Researcher: The target is N-alpha-acetyltransferase 40 from Ostreococcus, possibly a single domain of it.

Target sequence: MSTSDRDWCFEVTEANMRAAYERTWGWDATEKRRELNNGAARFVLVRSRESGRPVAFVHFRFEREDEDVDNPVGYVYELQCEAAHQRRALGETLVRTVETVSKKLGMEAVVLTVLKTNVGAYEFYTKKMGYVVDELSPDESVDEGSSHYLILSKRLA

Starting minibinder: MKRRRRTISIKITRATDGGIILEIEVNDNTYSFDLDIDDEDSEDALIEKIAEFFEELEEKYFR

A model of the two together, with the target as the first chain:
């Protein structure tokens, strides 16, 4: 990705997520930029043909779900859509793309982390995209609500 | 000996007239395709084509 495209991915992530991060585990702009520049990162970027500007992206990687198990997964690190384009179902298209790529490459699942306070994302993945709370998710009954996140997954048949 | 940064990115440009530009970036090289896809069946075809490119690029550059 070009430097300007990477900057846009950071900016839309900051615009959409900074406040939520500040309320949970903190916002670290340097670390977020480093994450987006990682050599393992894979991207699908959607542009407006009319403006030539980006409007949505997904950042995903191929990882092991558990370091002790050879259990390869597609891991969604960020999925962001510019506010003006959120009604165009771009999120669904991007997630379906990650699922199809992951399945072709032999991944067993698509996995992601969602903030508990991000109800919109939780409902999108669980109600629209068929994701479930993953078994590696923090256990609320043991953790007493100390974790800020859930792990969601969808197995790829 | 030097570790090479491995990046694969696909850029989809969707126009209000239904035209789609698919851009594929491998490392510092960009490849562009203009796809004439304008309905829901075409979206499934686009996703499959993107997945085929990822599979080929991963095998070529990251195996």
């Amino acid at each position: 990705m070009s430097t300007s495209d990477r900057d846009w991915c950071f900016e839309v992530t900051e615009a959409n997520m900074r406040a939520a991060y500040e309320r949970t585990w903190g916002w670290d702009a340097t670390e977020k930029r480093r994450e987006l520049n990682n050599g393992a990162a894979r991207f699908v970027l959607v542009r407006s043909r009319e403006s030539g500007r980006p409007v949505a992206f997904v950042h995903f990687r191929f990882e092991r779900e558990d370091e002790d198990v050879d259990n390869p997964v597609g891991y969604v690190y960020e999925l962001q859509c510019e506010a003006a384009h959120q009604r165009r179902a771009l999120g669904e298209t991007l997630v379906r793309t990650v699922e199809t790529v992951s399945k072709k490459l032999g991944m067993e699942a698509v996995v992601l982390t969602v903030l508990k306070t991000n109800v919109g994302a939780y409902e999108f993945y669980t109600k629209k995209m068929g994701y479930v709370v993953d078994e590696l998710s923090p256990d609320e009954s043991v953790d007493e609500g100390s974790s800020h996140y859930l792990i969601l997954s969808k197995r790829l048949a | 000996m030097k570790r090479r940064r491995r990046t694969i990115s696909i850029k989809i440009t969707r126009a209000t007239d239904g035209g789609i530009i698919l851009e594929i970036e491998v490392n510092d090289n960009t490849y562009s395709f203009d796809l004439d896809i304008d309905d829901e069946d075409s979206e499934d075809a686009l996703i499959e084509k993107i997945a085929e490119f990822f599979e080929e690029l991963e095998e070529k550059y990251f195996r």

Modeller: Every structure and binding outcome here is a prediction, with no affinity measurements behind it.

Researcher: What does the first trial, K11→E/D17→E/E23→N/E58→D in the binder, do?

Modeller: These positions span the first two strands, a loop and the helix. The starting design has no reliable placement on the target, so their contacts are unknown. The set is predicted to be neutral. The placement stays uncertain, and we keep the start.

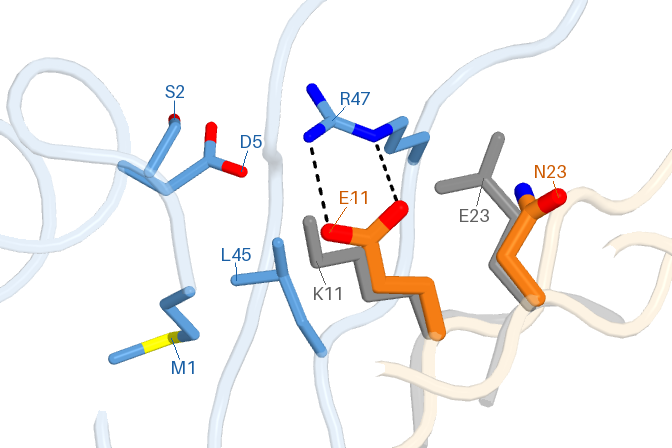
K11→E and E23→N with target M1, D5, L45 and R47, showing old side chains in gray, new ones in orange and target residues in blue. Each close-up shows one of several predicted models, with close polar atoms joined by dashes; the text goes by what most predictions agree on, which may be fewer bonds.

Researcher: How about I8→Y/D34→S/E43→T/E58→F, in the first strand, third strand and helix?

Modeller: Again, the old residues have no known partners. The modelled interface deteriorates. Trading three acids for uncharged residues and adding two aromatic rings yields no dependable binding mode.

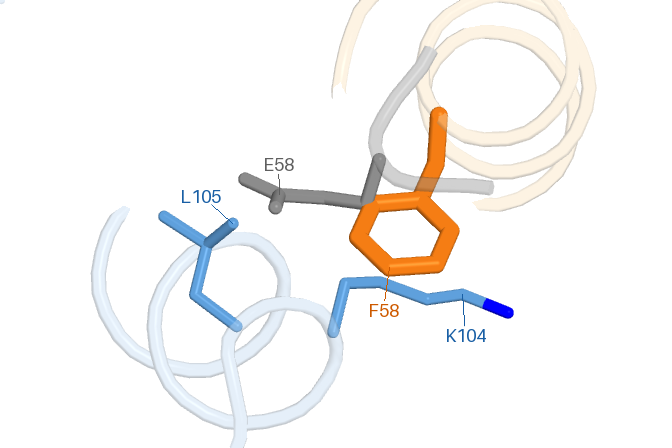
E58→F with target K104 and L105, the old binder overlaid on the new pose.

Researcher: And A15→S/E25→D in the strands, with I47→L/E48→Y in the helix?

Modeller: The combination is predicted to be deleterious. Neither version docks convincingly, so contacts cannot explain the decline.

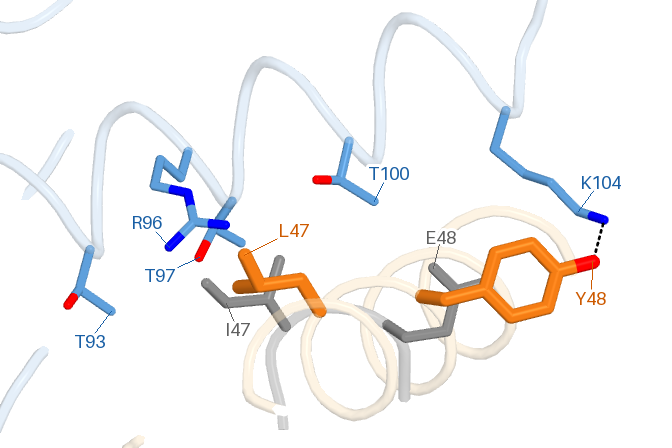
I47→L and E48→Y with target T93, R96, T97, T100 and K104.

Researcher: What if two isoleucines, in the first strand and the helix, change through I12→M/I50→M?

Modeller: The modelled interface deteriorates, and the docking remains unresolved. Methionine is hydrophobic too, but more flexible than branched isoleucine, so it might support the fold less well.

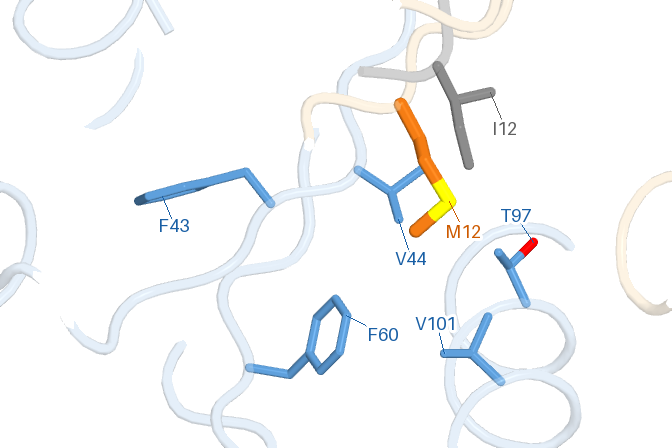
I12→M with target F43, V44, F60, T97 and V101.

Researcher: Next comes R6→Y/D34→S/E48→T/F54→S, covering the opening loop, third strand and helix.

Modeller: This is predicted to be deleterious, with no trustworthy contacts before or after. Serine at 54 removes a large hydrophobic surface, a plausible cost that I cannot separate from the other mutations.

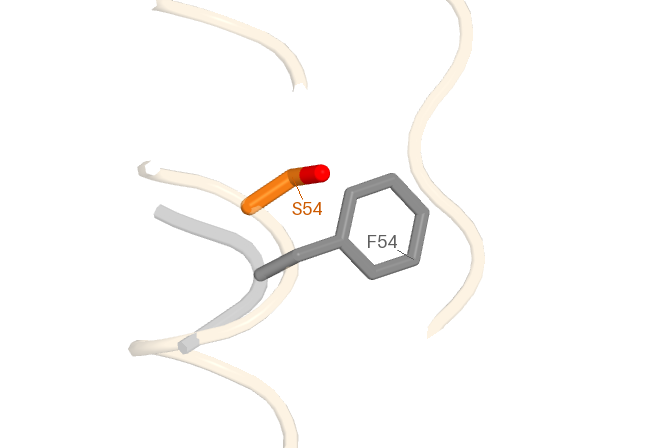
F54→S, with no target residue near enough to draw.

Researcher: Suppose arginine enters both the first strand and the helix, as I8→R/E55→R?

Modeller: The modelled interface deteriorates. There is still no credible docking to show whether the added positive charge or the loss of the old side chains matters.

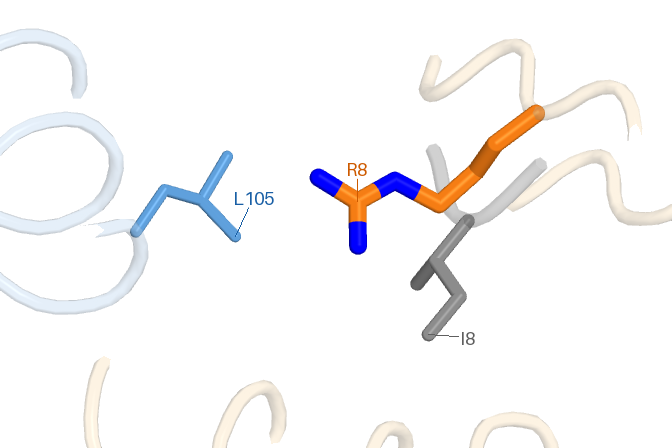
I8→R with target L105, the old binder overlaid on the new pose.

Researcher: What about shortening a second-strand side chain and removing a helix charge, with I21→V/E58→Q?

Modeller: The pair is predicted to be deleterious, for no reason the uncertain structures reveal. The start remains the best design so far.

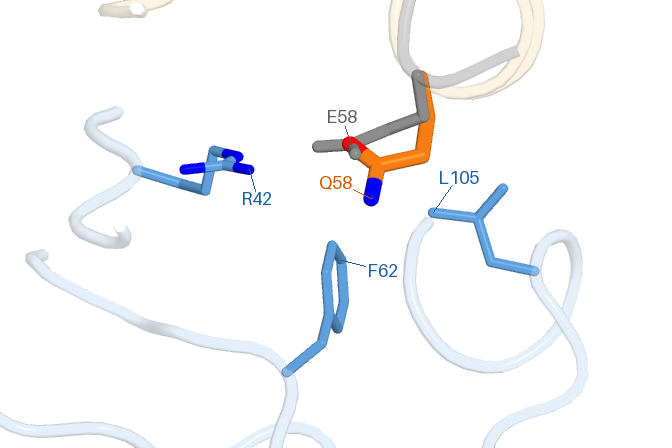
E58→Q with target R42, F62 and L105.

Researcher: What happens with S9→T alone? That first-strand serine has no established contact.

Modeller: The modelled interface improves, and this becomes the best design so far. The binder now has a credible placement, with its T9 against target M1 and F43, and its first strand hydrogen-bonded backbone to backbone with the target strand containing F43 and R47. Threonine adds a methyl group and favors strand geometry, either of which could help secure that pairing.

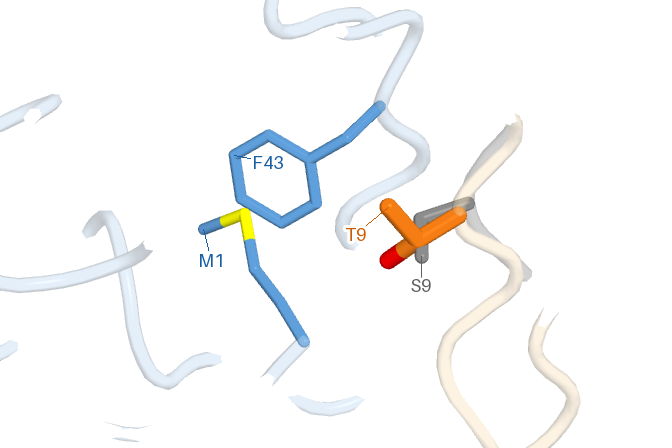
S9→T with target M1 and F43.

Researcher: Building on that, what does R3→D do in the binder's opening loop?

Modeller: R3 has no persistent partner on the target. Reversing its charge is predicted to be neutral. Aspartate finds no partner either, which probably explains the indifference, and arginine stays.

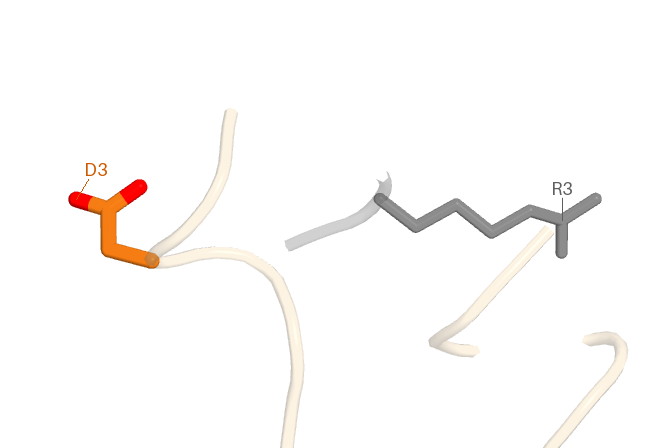
R3→D, with no target residue near enough to draw.

Researcher: What do the predictions say about I8→Q/R14→K/E58→D/F62→L?

Modeller: In the binder's first strand, I8 rests against target R42 and makes a backbone hydrogen bond with target F43, while R14 pairs its backbone with target R47 and R49. The binder's helical E58 forms a salt bridge with target R42 and touches L105, and its tail residue F62 also meets that arginine.

The modelled interface deteriorates, and the placement becomes unreliable again. Both ends of the paired strand and several partners of target R42 change together, so no single cause stands out.

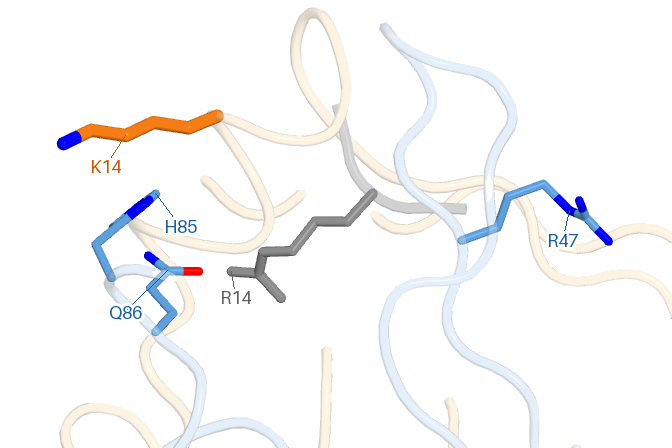
R14→K with target R47, H85 and Q86, the variant overlaid on the earlier pose.

Researcher: And R5→L/A51→G? The binder's loop residue R5 touches target G39 and A40, and its helical A51 sits against target T100, V101 and K104.

Modeller: The modelled interface is essentially unchanged. Leucine retains only target G39, glycine just grazes alanine's partners, and binder I47 loses target T97. Those contacts seem dispensable in this setting, but the mutations are not kept.

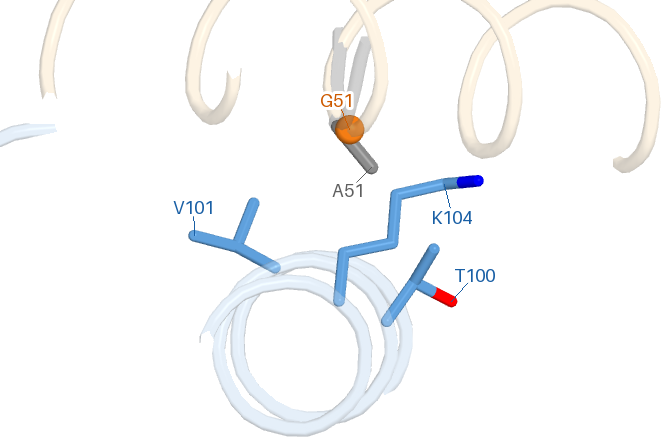
A51→G with target T100, V101 and K104.

Researcher: How does R14→D/E58→G fare? Binder R14 has its backbone bonds to target R47 and R49, and binder E58 reaches target R42 and L105.

Modeller: It is predicted to be deleterious, and the defined docking disappears. An acid might seem suited to the target's arginines, but aspartate is a poor strand former. Glycine also removes the salt-bridging side chain and can loosen a helix. Either could contribute.

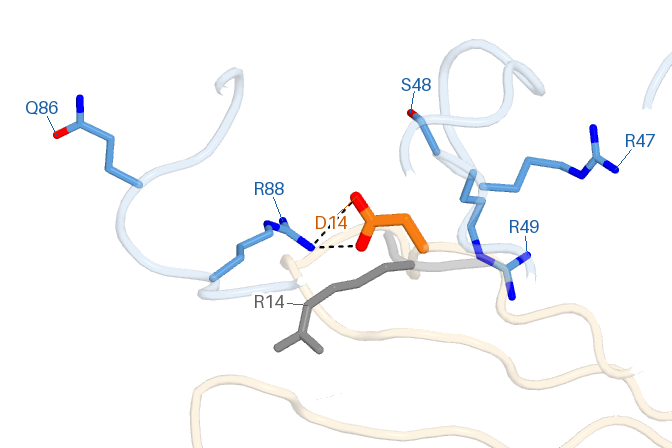
R14→D with target R47, S48, R49, Q86 and R88.

Researcher: What about T7→N/K11→I/R14→I/E59→R?

Modeller: The binder's loop residue T7 touches target G39. Its strand residue K11 forms a salt bridge with target D5 and contacts L45, but lies near the positive R47. Binder R14 pairs as before, and helical E59 has no lasting contact.

These mutations are predicted to be beneficial, giving a new best design so far. Binder N7 makes a backbone bond with target G39, and I11 lies against target L45 and R47. Binder I14 keeps its backbone bonds and adds target V46, while R59 brushes target K104 and L105. Elsewhere, binder T16 gains a hydrogen bond with target E50, and E23 a salt bridge with target R47, although contacts with target A40 and R42 are lost.

The isoleucines probably suit strand pairing and relieve charge repulsion, but the credit belongs to the whole set.

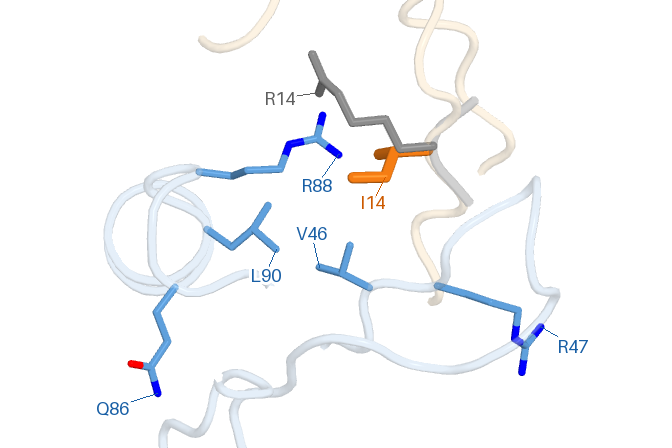
R14→I with target V46, R47, Q86, R88 and L90.

Researcher: Now R4→S/I8→L. Binder R4 has no regular partner, while I8 contacts target R42 and bonds to the backbone of target F43.

Modeller: The pair is predicted to be neutral and is not carried forward. Leucine keeps the backbone bond but loses target R42. Binder T16 settles against target E50, and binder E23 loses its salt bridge. Preserving the strand pairing may matter more than these side-chain details.

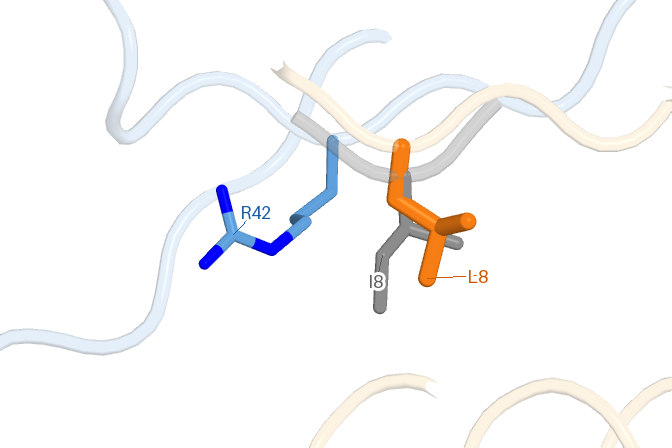
I8→L with target R42.

Researcher: What comes of R6→L/F62→P, near the binder's two ends?

Modeller: Binder R6 hydrogen-bonds through its backbone to target G39 and R42, and binder F62 only skims that arginine. The modelled interface improves greatly, making this the best design so far.

The binder shifts position. Its L6 keeps the bond to target R42, and P62 has no sustained contact. Binder I8 now reaches the target's own F62 and binder T16 rests on target E50, though binder E43 approaches the like-charged target E92. Binder T9, I11 and E23 lose target F43, L45 and R47, respectively.

Removing a positive charge near target R42 and reshaping the tail may allow a better fit, but the contacts do not explain so large a gain.

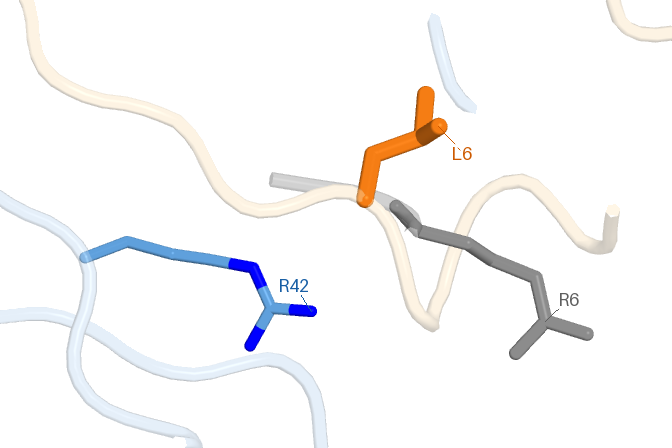
R6→L with target R42, the old binder overlaid on the new pose.

Researcher: And T13→E/E58→Q? The binder's strand residue T13 touches target R47 and R49, while its E58 now only grazes target K104.

Modeller: The modelled interface improves, and both mutations are kept. Binder E13 lies along target R49 and forms a salt bridge with it. Binder Q58 lightly touches target K104 and L105, and binder I47 loses target T100. The new charge pair is a plausible reason, though neither mutation appears alone, and E58→Q earlier belonged to a deleterious pair.

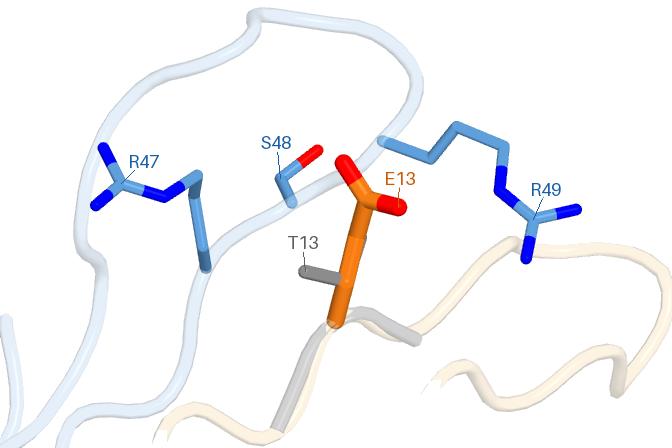
T13→E with target R47, S48 and R49.

Researcher: Which design is best overall?

Modeller: That last one, predicted to be far better than the start, with a confidently modelled interface. It carries R6→L/T7→N/S9→T/K11→I/T13→E/R14→I/E58→Q/E59→R/F62→P.

Final sequence: MKRRRLNITIIIEIATDGGIILEIEVNDNTYSFDLDIDDEDSEDALIEKIAEFFEELQRKYPR

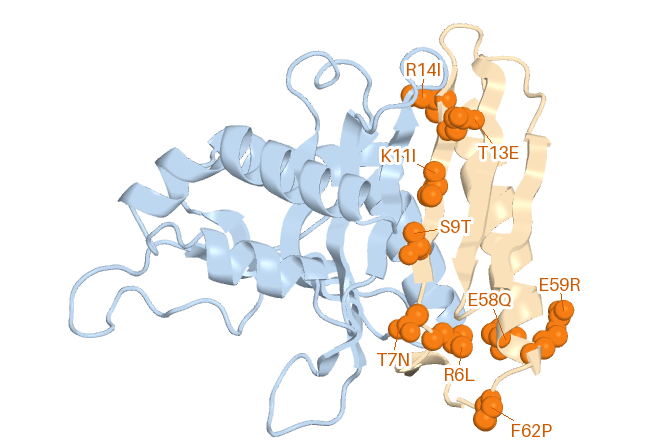
The final complex, with the target pale blue, the binder pale orange and side chains differing from the start as orange spheres.

Researcher: So what does this target want from a binder?

Modeller: The predictions favor a strand that pairs with the target's backbone from F43 to R49, through binder positions 8, 10, 12 and 14. Branched, strand-forming side chains suit it: threonine at 9, the only gain traced to one mutation, and isoleucines at 10, 12 and 14 against target V44 and V46. An acid at 13 complements target R49, and binder T16 hydrogen-bonds to target E50.

The helix supplies a second surface. Hydrophobic binder I47, I50 and F54 cover target R96, T97, V101, K104 and L105. Binder acids E43 and D44 pair with target R96, and E55 with target K104. These roles come from the final structure rather than from isolated mutations.

The predictions lean against polar residues at binder position 8, aspartate at 14, methionines at 12 and 50, and serine at 54, although each appeared only in combination. They also favor designs with less positive charge at binder positions 6, 11 and 14, beside the target's arginines.